Client: The target is PurS, a phosphoribosylformylglycinamidine synthase subunit from Synergistales: MLRHVHVFVQLKEGVLDIQGKTVANSLVSLGHDSLGSAKVGKYIQLWIEADSAAGARKEAEQMCDDLLVNPIIEQYRIEVEGE

The starting nanobody is: QVQLQESGGGLVQAGGSLRLSCAASAATFSIRWMGWYRQAPGKERAAAAAASTRGRTVAADSVKGRFTISRDNAKNTVYLQMNSLKPEDTAVYYCAAFNIDPRSDDYWGQGTQVTVSS

How does it sit?

Consultant: All structures and outcomes here are computed, not measured. Numbering runs sequentially along each chain. Binder Arg32, Trp33, Arg54 and Arg56 gather around the target's acidic helix residues Asp65 and Asp66. Binder Ala47, Val58, Phe98 and Ile100 cover a hydrophobic target loop bearing Val69, Pro71 and Ile72, while CDR3 reaches the target strand at Gln75 and Tyr76.

Client: In CDR2, Arg56 touches target Asp66 and Leu67 and hydrogen-bonds to the backbone of Asp65 and Val69. Does R56W make association less stable?

Consultant: Yes, predicted stability falls sharply. Tryptophan hydrogen-bonds to target Asp66 but loses both backbone bonds, probably because its single donor cannot replace arginine's several.

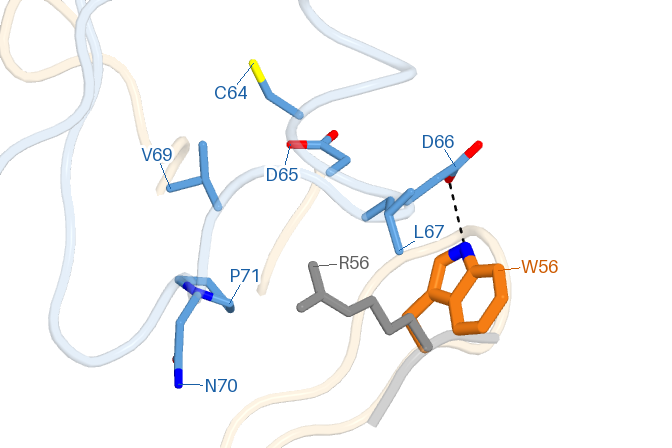
R56W near target Asp65, Asp66 and Val69, with the old side chain gray, the new orange and the target blue. In every panel, a dashed line is a polar contact in that particular model; the text follows the consensus of the predictions, so the two can differ.

Client: Binder Arg54 forms a salt bridge with target Asp66, and Pro102 meets target Gln75. Does R54Y+R56G+P102I favour or disfavour complex formation?

Consultant: Formation is predicted to be disfavoured. Tyr54 keeps only target Gln62, and Gly56 has no lasting contact. Those losses apparently outweigh new backbone bonds from CDR3 to target Tyr76.

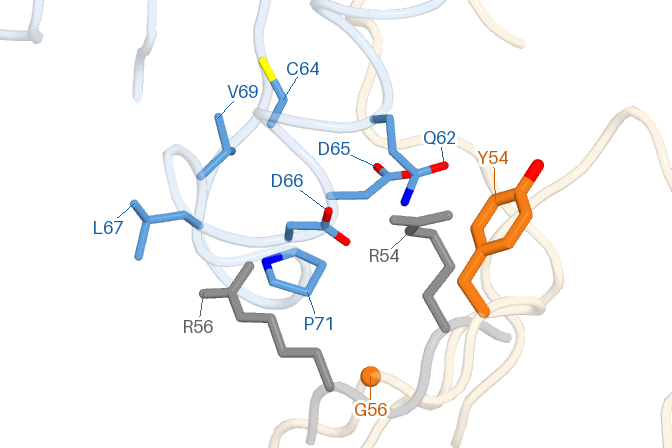
R54Y+R56G near target Gln62, Asp65 and Asp66.

Client: Binder Ala50 grazes target Ile72, while Val58 and Ile100 both meet target Pro71. Does A50I+R56V+V58R+I100K compromise recognition?

Consultant: Yes, severely in the prediction, and no reliable pose emerges. Placing charges against the hydrophobic loop may compound the loss of Arg56.

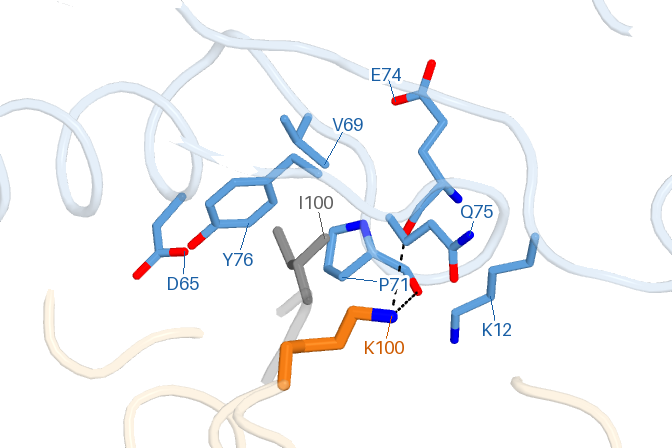
I100K near target Val69, Pro71 and Tyr76.

Client: Binder Phe98 rests on target Pro71. Is A50T+F98I+I100V an improvement or a regression?

Consultant: A predicted regression from the baseline, still the starting design. Thr50 reaches target Pro71, but Ile98 leaves it, and Val100 loses target Val69 and Gln75 despite bonding to Tyr76's backbone. The smaller CDR3 side chains probably cover this patch less well.

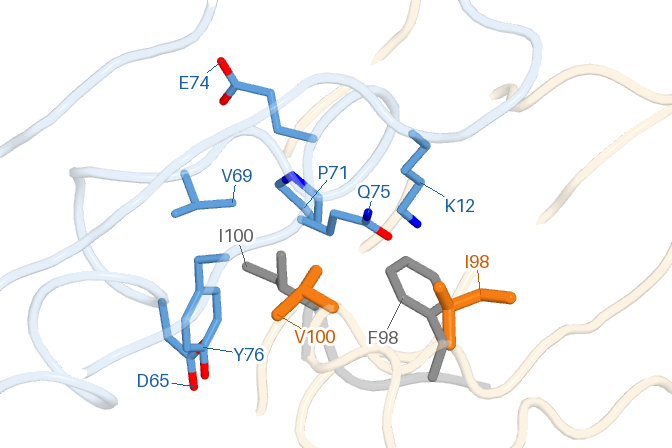
F98I+I100V near target Lys12, Pro71 and Tyr76.

Client: Binder Arg103 lies near target Arg57, another positive charge. Does R103T destabilise association?

Consultant: No, computed stability is about the same, so the baseline stays. Threonine makes no persistent contact, and the repulsion it removes seems minor.

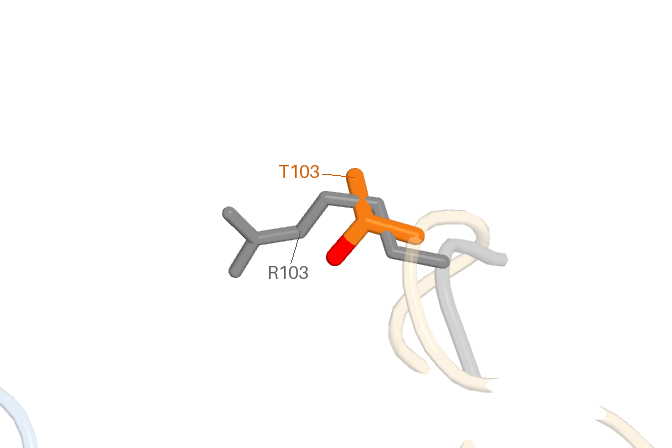
R103T, with no target residue close enough to draw.

Client: Binder Ile100 and Asp101 touch target Tyr76, with Asp101 also near target Glu61. Is complex formation favoured or disfavoured by I100L+D101N+R103T?

Consultant: Favoured in the prediction, and this mutant becomes the baseline. Leu100 keeps target Val69 and Pro71 and gains a backbone bond with Tyr76, though losing mutants also make that bond. Asn101 stays on target Tyr76 without a negative charge facing Glu61. That relief plausibly helps, but neither edit is isolated.

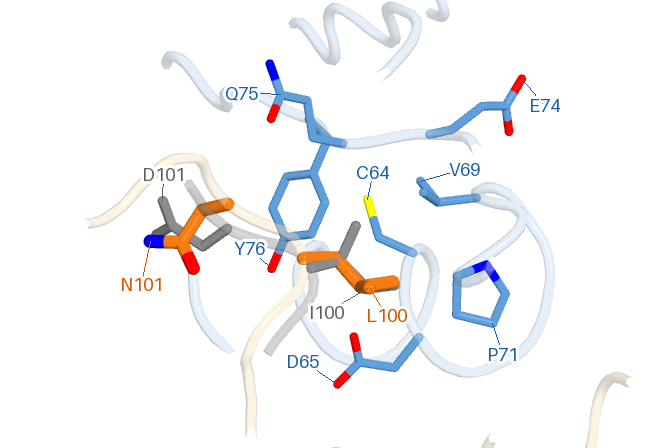
I100L+D101N near target Val69, Pro71 and Tyr76.

Client: Binder Pro102 now only brushes target Gln75 and Tyr76, and binder Thr28, Thr53 and Ala59 lack regular contacts. Does T28I+T53S+A59I+P102N compromise recognition?

Consultant: No, predicted recognition improves, and all four edits carry forward. Asn102 lies against target Gln75 and bonds backbone to backbone with Tyr76, while binder Ala50 settles onto target Pro71. The other edited residues still make no lasting contact. Replacing proline frees a backbone NH, a likely but unproven explanation.

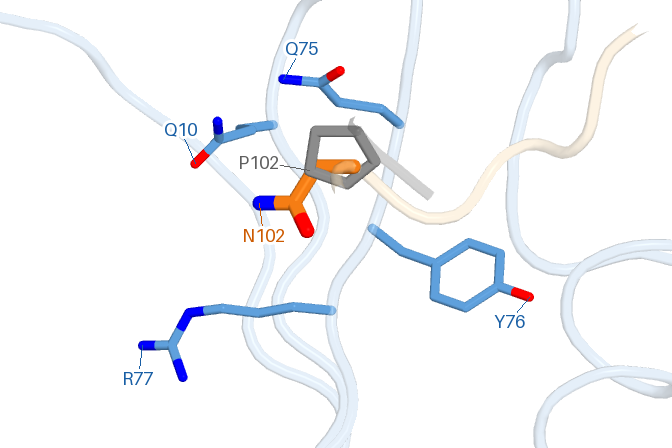
P102N near target Gln75 and Tyr76.

Client: In CDR1, Arg32 forms a salt bridge with target Asp65, and Trp33 hydrogen-bonds to that same residue. Is R32W+W33F+R54S+I59R a step forward or back?

Consultant: A long step back for predicted binding, with no dependable pose. The edits remove three polar partners of the acidic helix, which may be the cause.

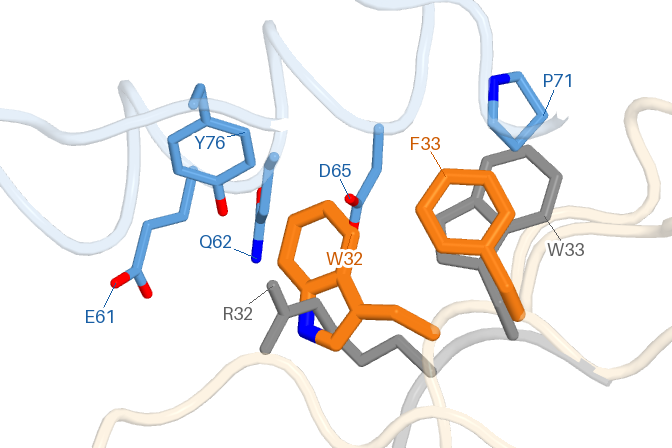
R32W+W33F, with the mutant laid onto the earlier design's pose, near target Asp65 and Pro71.

Client: Binder Val58 sits against target Pro71 and Ile72, and Asn102 against the target strand. Does R32Y+V58L+N102G make association less stable?

Consultant: Yes, it is expected to be far less stable. The pose is uncertain, so lost charge, crowding at the loop and glycine's flexibility are only possibilities.

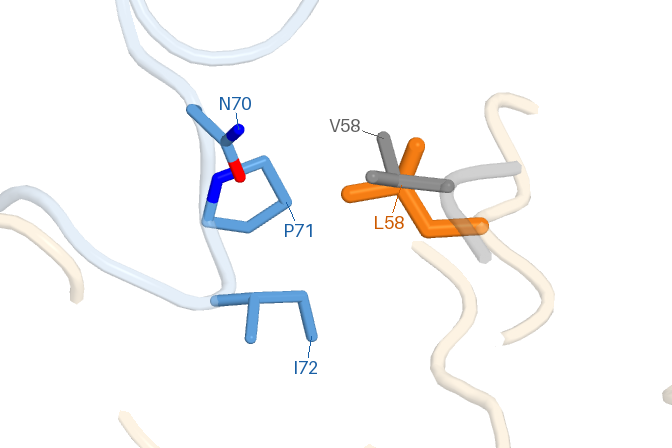
V58L near target Pro71 and Ile72.

Client: Binder Phe98 now just skims target Lys12 and Pro71, while Arg32 and Arg54 pair with the target aspartates. Does R32K+R54A+V58M+F98D favour or disfavour the complex?

Consultant: It is predicted to disfavour it strongly, leaving no trustworthy pose. Lysine preserves one charge, but alanine cannot form a salt bridge, and methionine may be too long beside the loop.

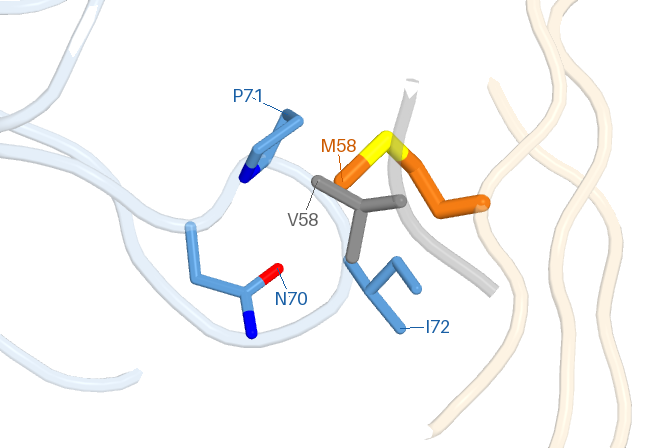
V58M near target Asn70, Pro71 and Ile72.

Client: Binder Leu100 covers target Val69, Pro71 and Tyr76, and Asn101 shares that tyrosine. Does F98N+L100F+N101K impair recognition?

Consultant: Yes, modelled recognition suffers greatly. Asn98 and Phe100 hold no stable contact, and Lys101 only grazes target Glu61 and Tyr76. The rigid phenyl ring may not fit where leucine does.

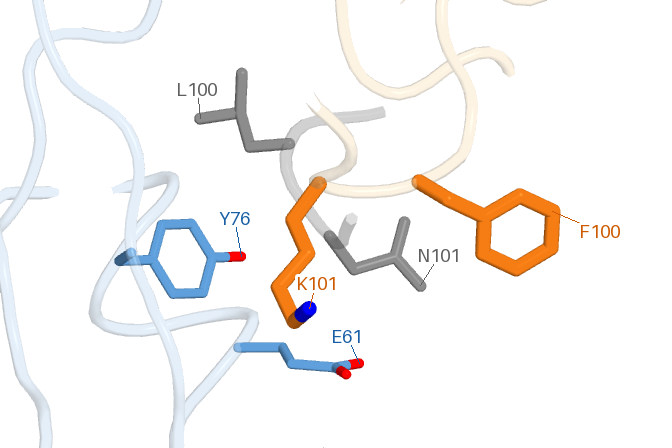
L100F+N101K, with the old binder laid onto the new pose, near target Glu61 and Tyr76.

Client: Binder Arg32 and Arg56 hold target Asp65, while Leu100 and Asn101 meet the target strand. Is R32S+R56Y+L100I+N101S an improvement or a regression?

Consultant: A large predicted regression, without a reliable pose. The starting design accommodates Ile100, so the missing arginines are likelier causes.

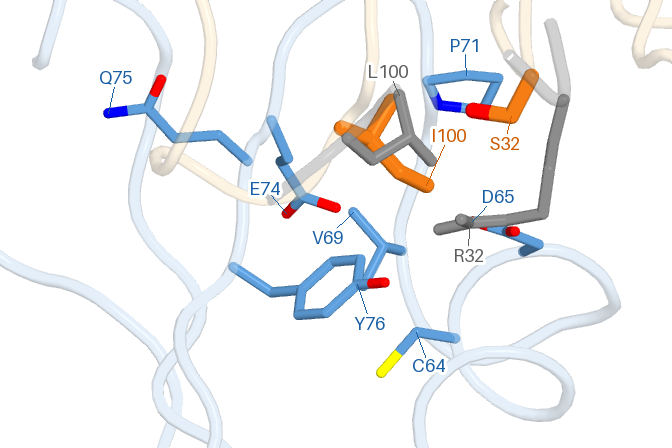
R32S+L100I near target Asp65, Pro71 and Tyr76.

Client: Binder Arg56, Leu100 and Asn102 all bond to the target's backbone. Does R56I+L100K+N102Q destabilise association?

Consultant: Yes, computed stability drops steeply, and the placement is unresolved. Isoleucine cannot supply arginine's hydrogen bonds, and lysine probably suits the hydrophobic patch poorly.

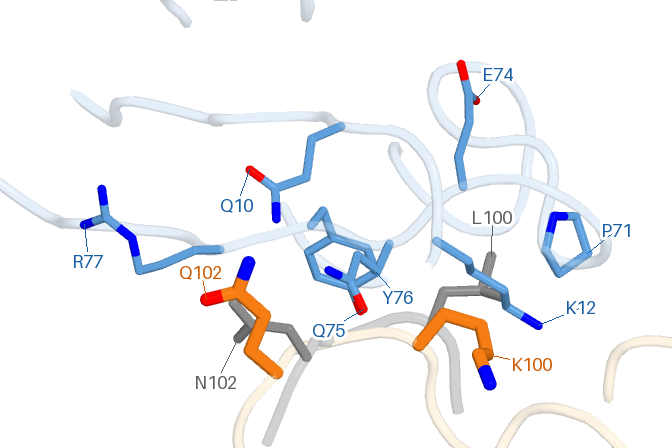
L100K+N102Q near target Pro71, Gln75 and Tyr76.

Client: Binder Ala50 and Val58 touch target Pro71, near the arginines' hold on the helix. Is formation favoured or disfavoured by R32H+A50V+R56Y+V58A?

Consultant: Heavily disfavoured in the prediction. No convincing pose shows why, though two arginines are again missing.

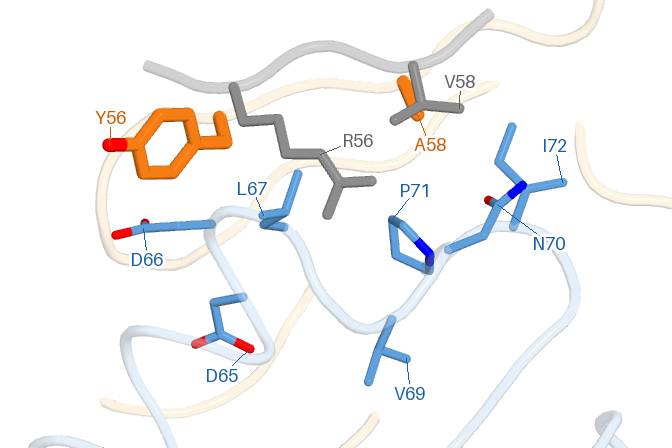
R56Y+V58A near target Asp66, Pro71 and Ile72.

Client: Does V58A alone, trimming the side chain against target Pro71 and Ile72, compromise recognition?

Consultant: No, predicted recognition improves, making this the baseline. Ala58 touches the same two residues, so the contacts do not explain the gain, though a methyl group may fit more easily. The previous mutant's loss therefore probably comes from its other edits.

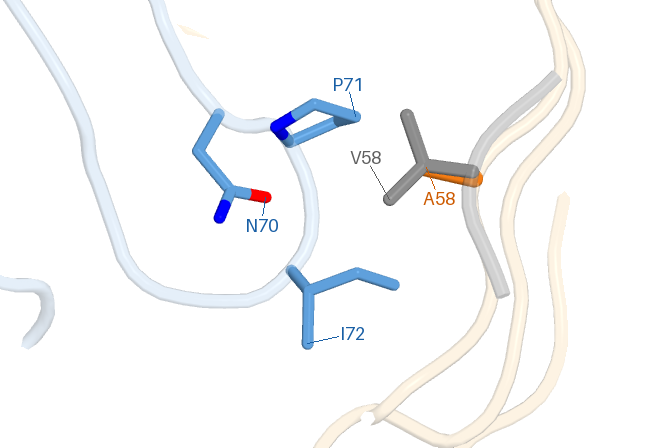
V58A near target Pro71 and Ile72.

Client: Binder Arg32 pairs with target Asp65 and hydrogen-bonds to Tyr76. Is R32L an advance or a setback?

Consultant: A setback for predicted binding. Leucine still touches target Asp65 but loses both polar interactions, and binder Ala50 slips off target Pro71. Packing alone seems insufficient here.

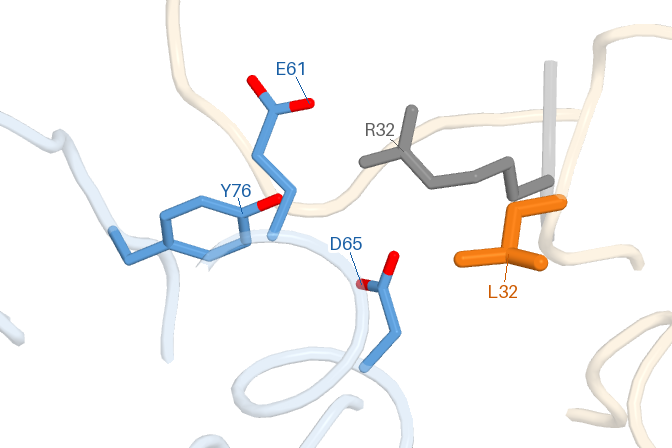
R32L near target Glu61, Asp65 and Tyr76.

Client: Which design is best overall?

Consultant: The one carrying T28I+T53S+V58A+A59I+I100L+D101N+P102N+R103T. Its interface is confidently modelled, and its predicted binding is far better than the starting design's: QVQLQESGGGLVQAGGSLRLSCAASAAIFSIRWMGWYRQAPGKERAAAAAASSRGRTAIADSVKGRFTISRDNAKNTVYLQMNSLKPEDTAVYYCAAFNLNNTSDDYWGQGTQVTVSS

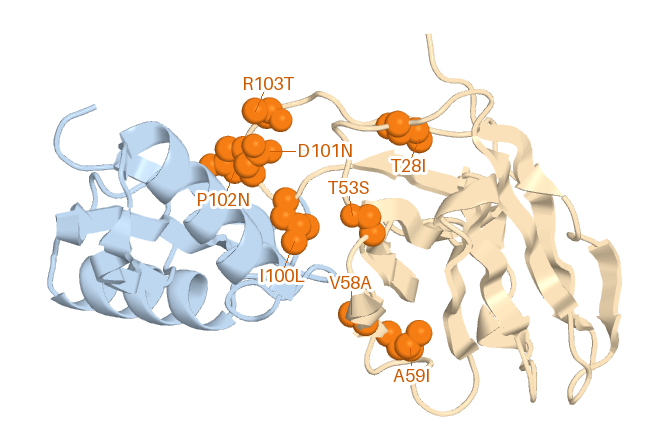
The final complex, with the target pale blue, the binder pale orange and side chains changed from the start as orange spheres.

Client: What does this target want from a binder?

Consultant: The predictions favour positive charges and hydrogen-bond donors around target Asp65 and Asp66, supplied by binder Arg32, Trp33, Arg54 and Arg56. Single edits support Arg32 and especially Arg56, while the other two change only in combinations.

Against the target's hydrophobic loop, they favour small side chains at binder positions 50 and 58 and an aliphatic one such as leucine at 100. Along the target strand, they favour neutral asparagines at binder 101 and 102, with CDR3 backbone bonding to target Tyr76.

They argue against trading the helix-facing arginines for aromatic or aliphatic residues. Less certainly, since those edits come in groups, they argue against bulk or charge at binder 58, and against lysine or phenylalanine at 100.